# Fitting an antibody Fv to a DUF1508 domain

Loops, strand residues and part of a helix meet at this site on a DUF1508 domain-containing protein from Rhizocola hellebori. Exposed backbone lies beside aromatic and acidic side chains, so a binder must cover greasy surface without stranding polar groups that give up their water.

Target sequence: MAGIGPTGWTLEGRWWNGAYGRIARRDMWLYTNGYVWRVEARQGDGDAAVWSKQFTSEQLARELAAQMMARSGDQWRDLTSLVQSPPTAGR

Starting Fv: VH: EVQLQQPGPVLVKPGPSVKISCKASGFTFTSRLMHWVKQSHGKSLEWIGLVNINSGYTYYNQQFKGKATLTVDTSSSTAYMDLNSLTSEDSAVYYCTRTLHSGEPKIVWGTGTTVTVSS VL: QIVLTQSPALMAASPGEKVTITCSVSSSDSDNIIHWYQQKSETSPKPWIYGTSNLHSGVPVRFSGSGSGTSYSLTISSMEAEDAATYYCQQVNSVPLTFGGGTKLEIK

The two are predicted to dock like this:
């Protein structure tokens, strides 16, 4: 599960604006610990969020992420399935 | 109505293990994380860890690594906690708990399982 | 890990009195999210306040939650006998999750 959120959190969404480089690239992350949903905007290849917001509601978190992506005008690509692996049964 | 059903009280001897179930009913399909909490008699609550019911991913409070093992049976939406090498310090009420997210969060706690470890 | 310190550990209030229970958080981080639980004898904790200030369904409006940074509180504007219980705070935005030690509130 490389490139996902902090230990003790699970990644529930990741989107990429399709741009390259430290200035143009934007990623949107969504992750949770079951009580809190975090939306993070990231720029370039850096590990730090440019911006983040926390919600106790999954719906509000997903709505914010969608609004931010829609306002950008970019063609966002959903990378969620590429960075998640289904569990191996019985582990 | 969503409920988390846990077994009733158990009395066990020191040394072996005990496995506690947490079965969801009235389940909604929003968040799949189940948390476990220990409450020692007359004391505060301690977070044990979490399990993702869909993926089986677990994360433990350091204090409970090696003591507790969290598992799931995804076909029945049942979470389990296994406590090994029981001592009297494991005597407590154990809760499963989760948050349902379809709008306003709704926190649900299990019925609690009292474990008494007695020599 | 974040330590939550509740104060007072034990208190009593007469009917009609204003009650304030505090929860101090050891972290200097400003992004704490606090849940509150009410627990009566022999029962599971009941969700009471979530997201620092939002009342769970069925919680009387005499209850409120507030705070920011490292200082949070649960307030009862006018104590009623049914409010006698133990109250716990929990921080929910840092892993490991942690709880306060509890405040036992008794009716005079």

All structures here are computed, and every verdict on binding comes from scoring those models, not from measurement. H: marks the heavy chain, L: the light chain, and unprefixed residues belong to the target. Numbering runs sequentially along each chain. Each variant is built on and compared with the current lead, initially the starting Fv.

## 1. H:Leu33Ala

H:Leu33Ala, in CDR-H1, is expected to hurt. Leucine rests against Thr32, Asn33 and Gly34, whereas alanine only grazes the last two. New contacts from H:Asn52 to Thr10 and H:Tyr57 to Gly8 apparently cannot replace that cover.

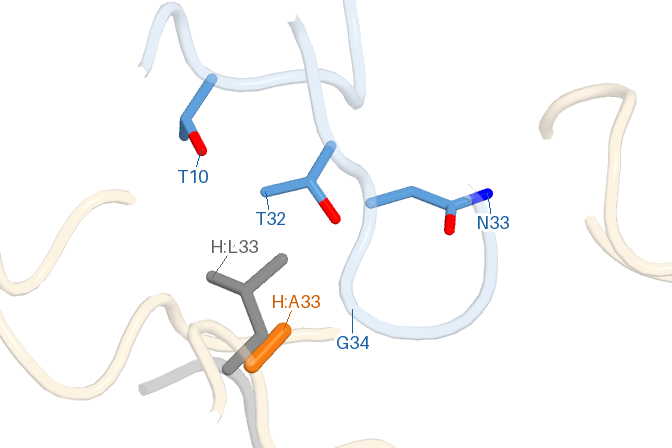
H:Leu33Ala beside Thr10, Thr32, Asn33 and Gly34, with the old side chain gray, the new one orange and target residues blue. These views use one predicted model apiece and draw its polar contacts as dashes; the discussion ignores those that don't recur across predictions.

## 2. H:Thr99Val

With H:Thr99Val in CDR-H3, the modelled interaction gets stronger. Threonine hydrogen-bonds to the Gly34 backbone; valine, similar in shape but with a methyl for the hydroxyl, lies against Tyr35 instead. Nonpolar contact with the ring seems worth more than that bond, even though H:Leu33 loses touch with Thr32. This variant becomes the current lead.

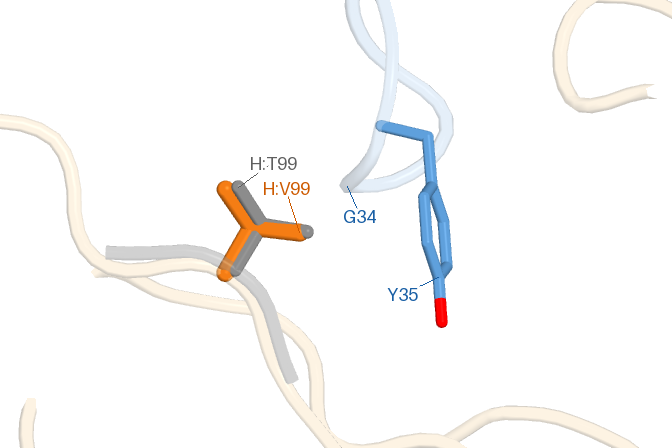
H:Thr99Val with Gly34 and Tyr35.

## 3. L:Gly51Tyr

The predicted effect of L:Gly51Tyr, in CDR-L2, is negative. Glycine only brushes Thr56, while tyrosine presses against it and hydrogen-bonds to the Tyr35 backbone. However, H:His101 leaves Trp37, H:Pro105 leaves Thr56, and H:Gly103 loses its backbone bond to Ser57. The ring probably displaces CDR-H3.

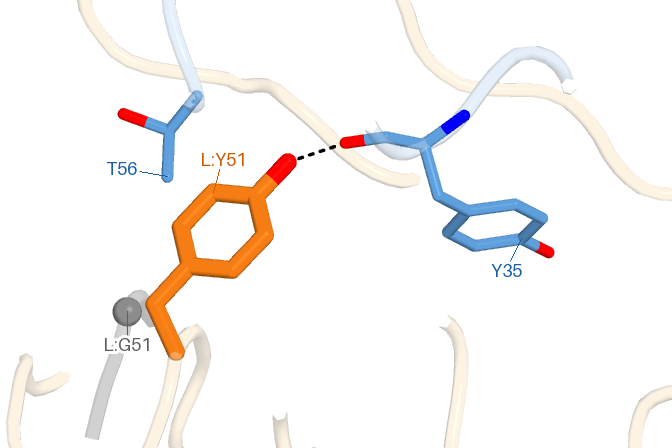
L:Gly51Tyr with Tyr35 and Thr56.

## 4. H:Leu33Arg

H:Leu33Arg is predicted to be severely damaging. Leucine covers Asn33 and Gly34, but with arginine the complex cannot be placed reliably. A long, charged side chain may be hard to accommodate against this loop.

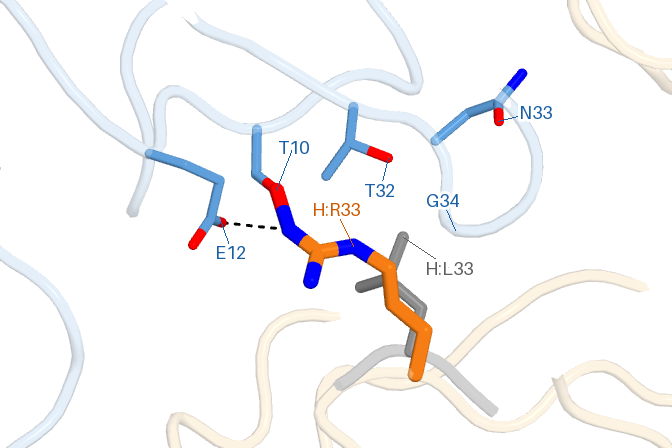
H:Leu33Arg with Thr10, Glu12, Thr32, Asn33 and Gly34.

## 5. H:Asn52Phe and H:Gly103His

The variant combining H:Asn52Phe in CDR-H2 and H:Gly103His in CDR-H3 is inferior by the score. Phenylalanine turns a glancing contact with Thr10 into a fuller one and reaches Pro87. Histidine simply keeps glycine's backbone bond to Ser57. H:Tyr57 also meets Pro87 but gives up its hydrogen bond to the Gly8 backbone, a possible cost. Neither mutation can be blamed alone.

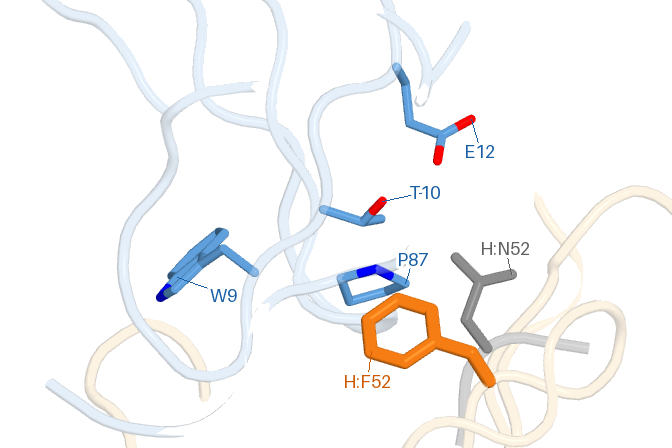
H:Asn52Phe with Trp9, Thr10, Glu12 and Pro87.

## 6. H:Tyr59Leu

The modelled interaction gets much weaker with H:Tyr59Leu in CDR-H2. Tyrosine lies against Thr7 and Gly8, and the leucine variant yields no trustworthy arrangement. Glycine leaves its backbone exposed, which plausibly suits a flat ring better than a branched side chain.

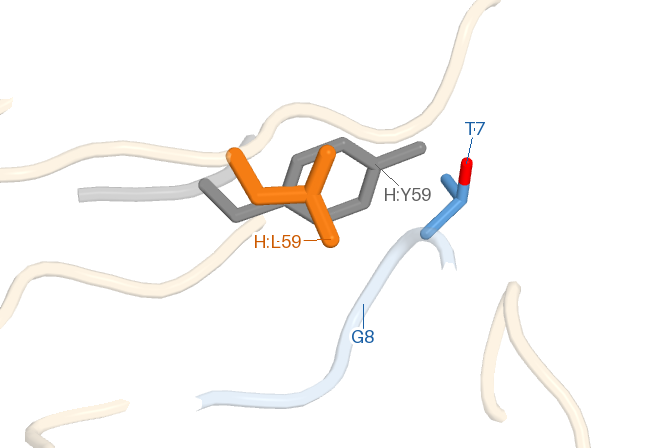
H:Tyr59Leu with Thr7 and Gly8.

## 7. H:Ser55Arg

H:Ser55Arg, also in CDR-H2, is predicted to be tolerated, with no clear gain. Serine has no lasting target contact, and arginine merely skims Leu11, Ser85 and Thr88. The charge probably stays in solvent. The current lead is unchanged.

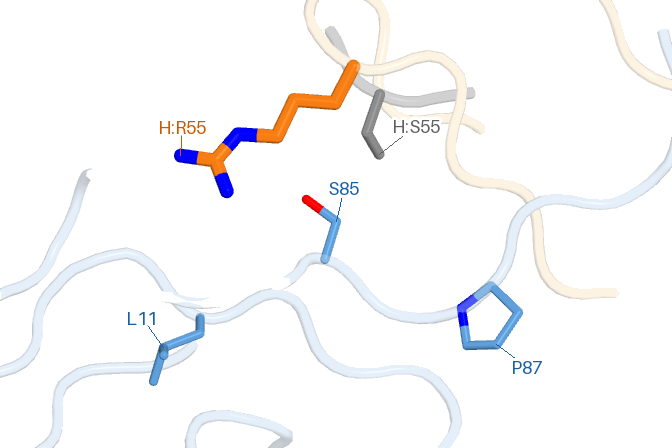
H:Ser55Arg with Leu11, Ser85 and Pro87.

## 8. L:Val92Leu

L:Val92Leu, in CDR-L3, is expected to hurt badly. Both residues bond to Asn33 through their backbone and touch Tyr35 and Val36, but the neighboring L:His35 loses its contact with Tyr35. The longer side chain may crowd that ring's surroundings, though the contacts hardly explain so large a drop.

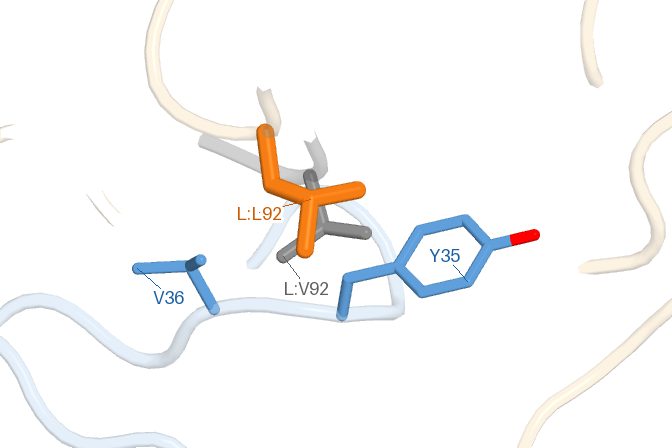
L:Val92Leu with Tyr35 and Val36.

## 9. L:Ile33Ser

For L:Ile33Ser in CDR-L1, the predicted effect is negative. Isoleucine sits against Val36 and Gln54; serine makes only faint contact with these and Thr56. L:Val95 also parts from Trp9. A small polar group likely leaves Val36 poorly covered.

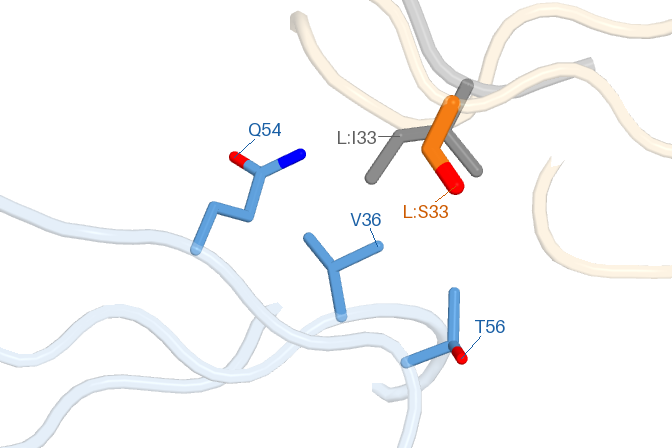
L:Ile33Ser with Val36, Gln54 and Thr56.

## 10. H:Tyr57Asn and L:Leu97Trp

Together, H:Tyr57Asn in CDR-H2 and L:Leu97Trp in CDR-L3 are far inferior by the score. In the current lead, the tyrosine hydrogen-bonds to the Gly8 backbone and touches Thr10, while the leucine meets Tyr35. The variant has no dependable binding geometry. Lost reach at H:57, excess bulk at L:97, or both could be responsible.

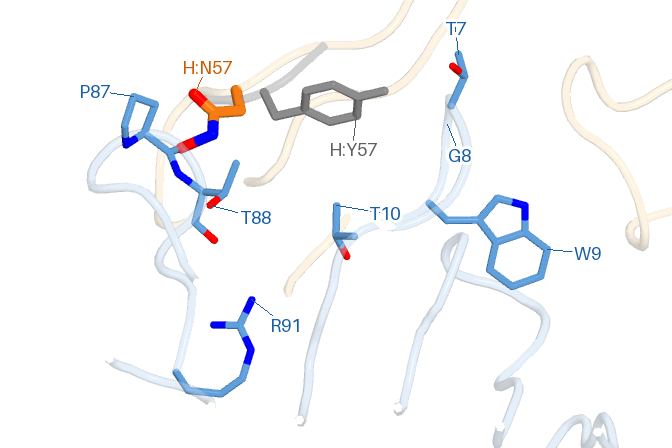
H:Tyr57Asn with Thr7, Gly8, Trp9, Thr10 and Pro87.

## 11. H:His35Tyr

H:His35Tyr, in CDR-H1, is predicted to be highly damaging. Histidine both hydrogen-bonds to the Asn33 backbone and contacts Tyr35. With tyrosine, the model finds no convincing placement. The larger ring probably cannot offer that bond from the same space.

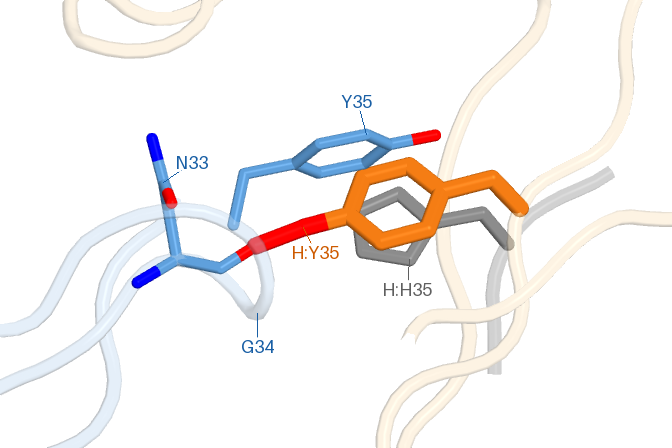
H:His35Tyr with Asn33, Gly34 and Tyr35.

## 12. H:Leu33Pro

H:Leu33Pro makes the modelled interaction weaker. Proline keeps leucine's contact with Gly34 but not with Asn33, and H:Arg32 replaces H:His101 against Trp37. Like alanine, proline seems too short to cover the loop, and it may also constrain the backbone.

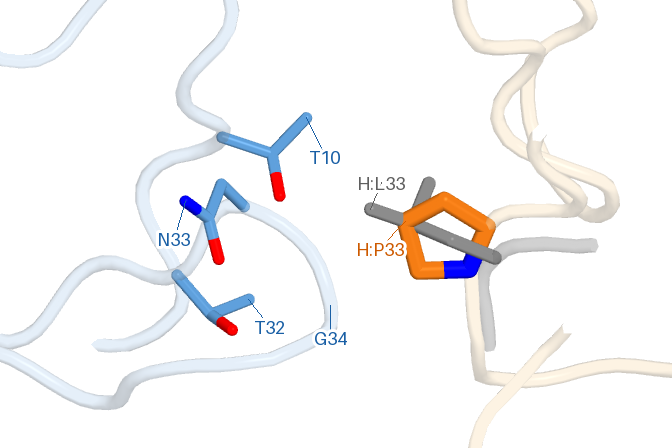
H:Leu33Pro with Thr10, Thr32, Asn33 and Gly34.

## 13. H:Arg32Ser

The predicted effect of H:Arg32Ser, in CDR-H1, is neutral. Neither residue engages the target consistently. The backbone bond from H:Gly103 to Ser57 disappears without evident cost. The mutation is not carried forward.

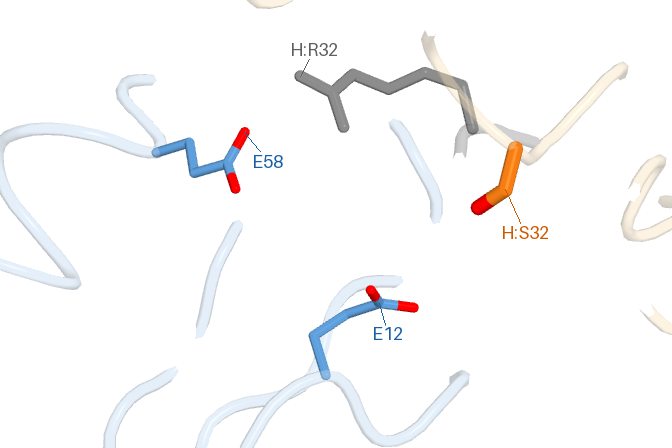
H:Arg32Ser with Glu12 and Glu58.

## 14. H:Ser102Gly and H:Gly103Tyr

The CDR-H3 pair H:Ser102Gly and H:Gly103Tyr is predicted to be advantageous. Where serine had no stable contact, glycine bonds through its backbone to Ser57 and to the backbones of Glu58 and Gln59. Tyrosine retains position 103's backbone bond to Ser57, lies along Gln59, Leu60 and Glu63, and hydrogen-bonds to Glu63.

Glycine's flexibility may let the loop settle at the start of the helix, while tyrosine suits a surface that is part greasy, part acidic. Their shares cannot be separated, and both enter the current lead.

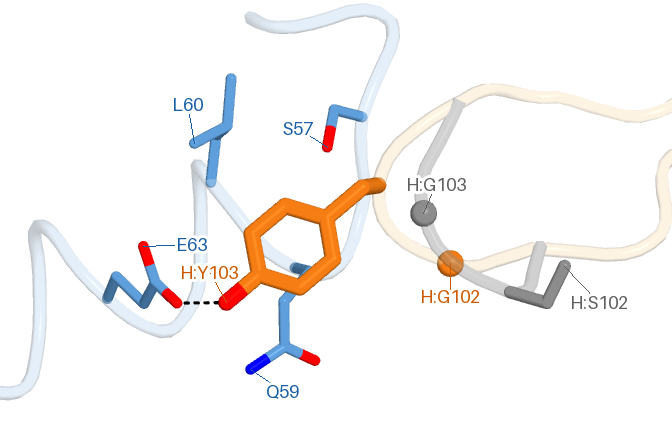
H:Ser102Gly and H:Gly103Tyr with Ser57, Gln59, Leu60 and Glu63.

## 15. H:Arg32Ile

H:Arg32Ile is about level by the score. In the current lead, arginine now forms salt bridges with Glu12 and Glu58, and isoleucine replaces them with no lasting contact. Such ion pairs may barely repay the cost of shedding water. Arginine stays.

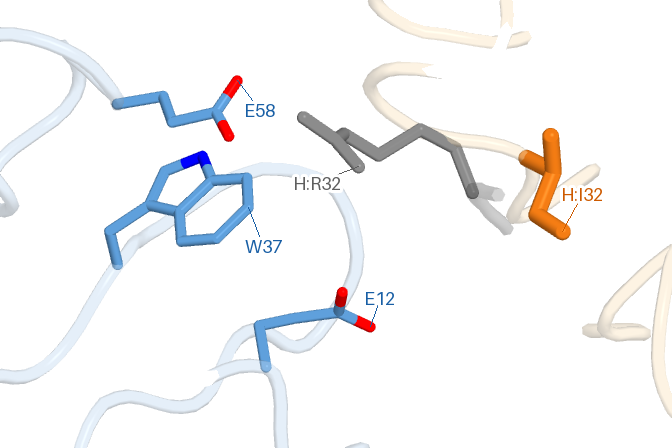
H:Arg32Ile with Glu12, Trp37 and Glu58.

## 16. L:Val95Trp

L:Val95Trp, in CDR-L3, is expected to help. Valine touches Gly8 and Trp9; tryptophan keeps both, extends to Asn33 and hydrogen-bonds to the Thr7 backbone. H:Tyr57 also gains contact with Gly8. The indole seems well matched to this exposed loop, offering a broad face and an NH donor. This variant becomes the current lead.

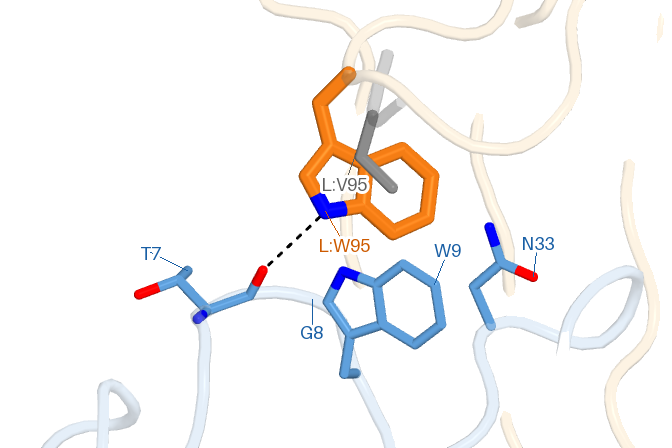
L:Val95Trp with Thr7, Gly8, Trp9 and Asn33.

## 17. H:Phe29Tyr

The modelled interaction is essentially unchanged by H:Phe29Tyr in CDR-H1. Neither ring holds a contact with the target, so the added hydroxyl presumably has nothing there to bond with. Phenylalanine stays.

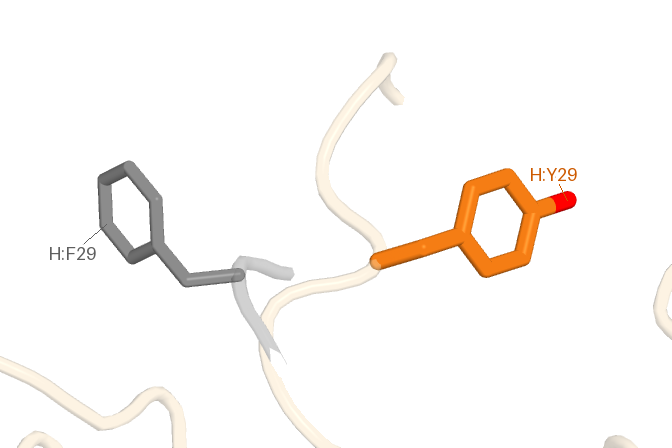
H:Phe29Tyr, with the old binder laid onto the new pose and no target residue close enough to draw.

## 18. H:Arg32Asn

H:Arg32Asn is predicted to be tolerated but brings no benefit, and is not adopted. Arginine's salt bridges do not persist in the current lead, and asparagine finds no regular partner either. As with serine and isoleucine, the result suggests that this position contributes little.

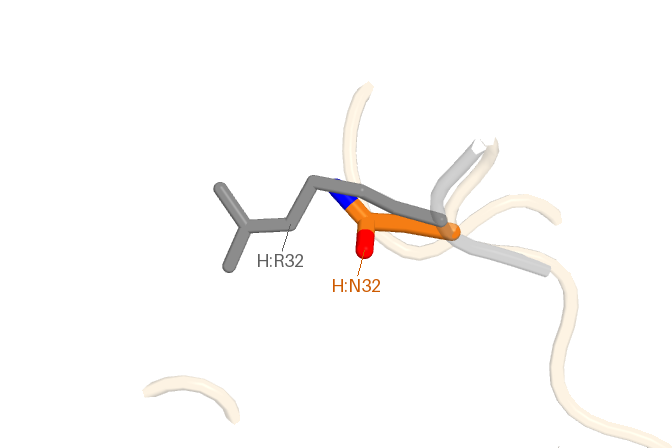
H:Arg32Asn, with no target residue close enough to draw.

## The resulting design

The best design overall is variant 16, carrying H:Thr99Val, H:Ser102Gly, H:Gly103Tyr and L:Val95Trp. It is far superior to the starting Fv by the score, and its interface is predicted with confidence.

Final Fv: VH: EVQLQQPGPVLVKPGPSVKISCKASGFTFTSRLMHWVKQSHGKSLEWIGLVNINSGYTYYNQQFKGKATLTVDTSSSTAYMDLNSLTSEDSAVYYCTRVLHGYEPKIVWGTGTTVTVSS VL: QIVLTQSPALMAASPGEKVTITCSVSSSDSDNIIHWYQQKSETSPKPWIYGTSNLHSGVPVRFSGSGSGTSYSLTISSMEAEDAATYYCQQVNSWPLTFGGGTKLEIK

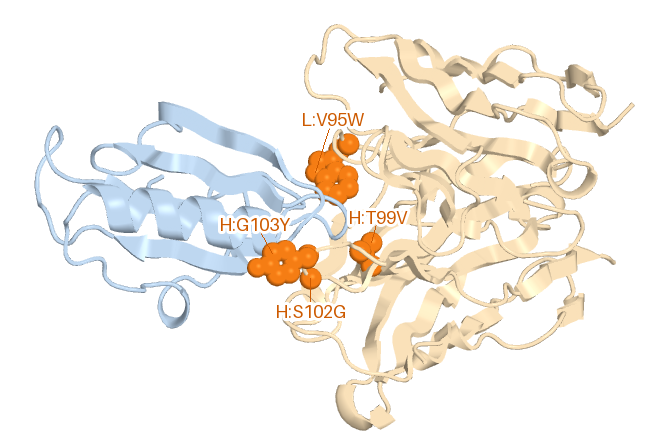
The whole final complex, with the target pale blue, the binder pale orange and side chains that differ from the start as orange spheres.

## What this target wants

The predictions favor a close, largely nonpolar fit around the Asn33–Val36 loop. Tyr35 is surrounded by H:His35, H:Val99, L:His35, L:Val92 and L:Leu97. Size appears to matter here: histidine is preferred to tyrosine at H:35, and valine to leucine at L:92. Medium-sized aliphatic residues at H:33 and L:33 cover the loop's flanks, while H:His101 hydrogen-bonds to the Gly34 backbone and to Trp37.

Around Thr7–Trp9, the models favor aromatic rings: tyrosine at H:59 and tryptophan at L:95, alongside H:Tyr57, which bonds to the Gly8 backbone. At Ser57–Glu63, they favor H:Gly102 and H:Tyr103 as a pair, combining backbone bonds with a ring that reaches the helix.

The predictions argue against shrinking H:33 or L:33, placing arginine at H:33, enlarging H:35 or L:92, and adding bulk at L:51, where new contacts come at the expense of CDR-H3. The substitutions tried at H:29, H:32 and H:55 make little difference to predicted binding, even when salt bridges are lost.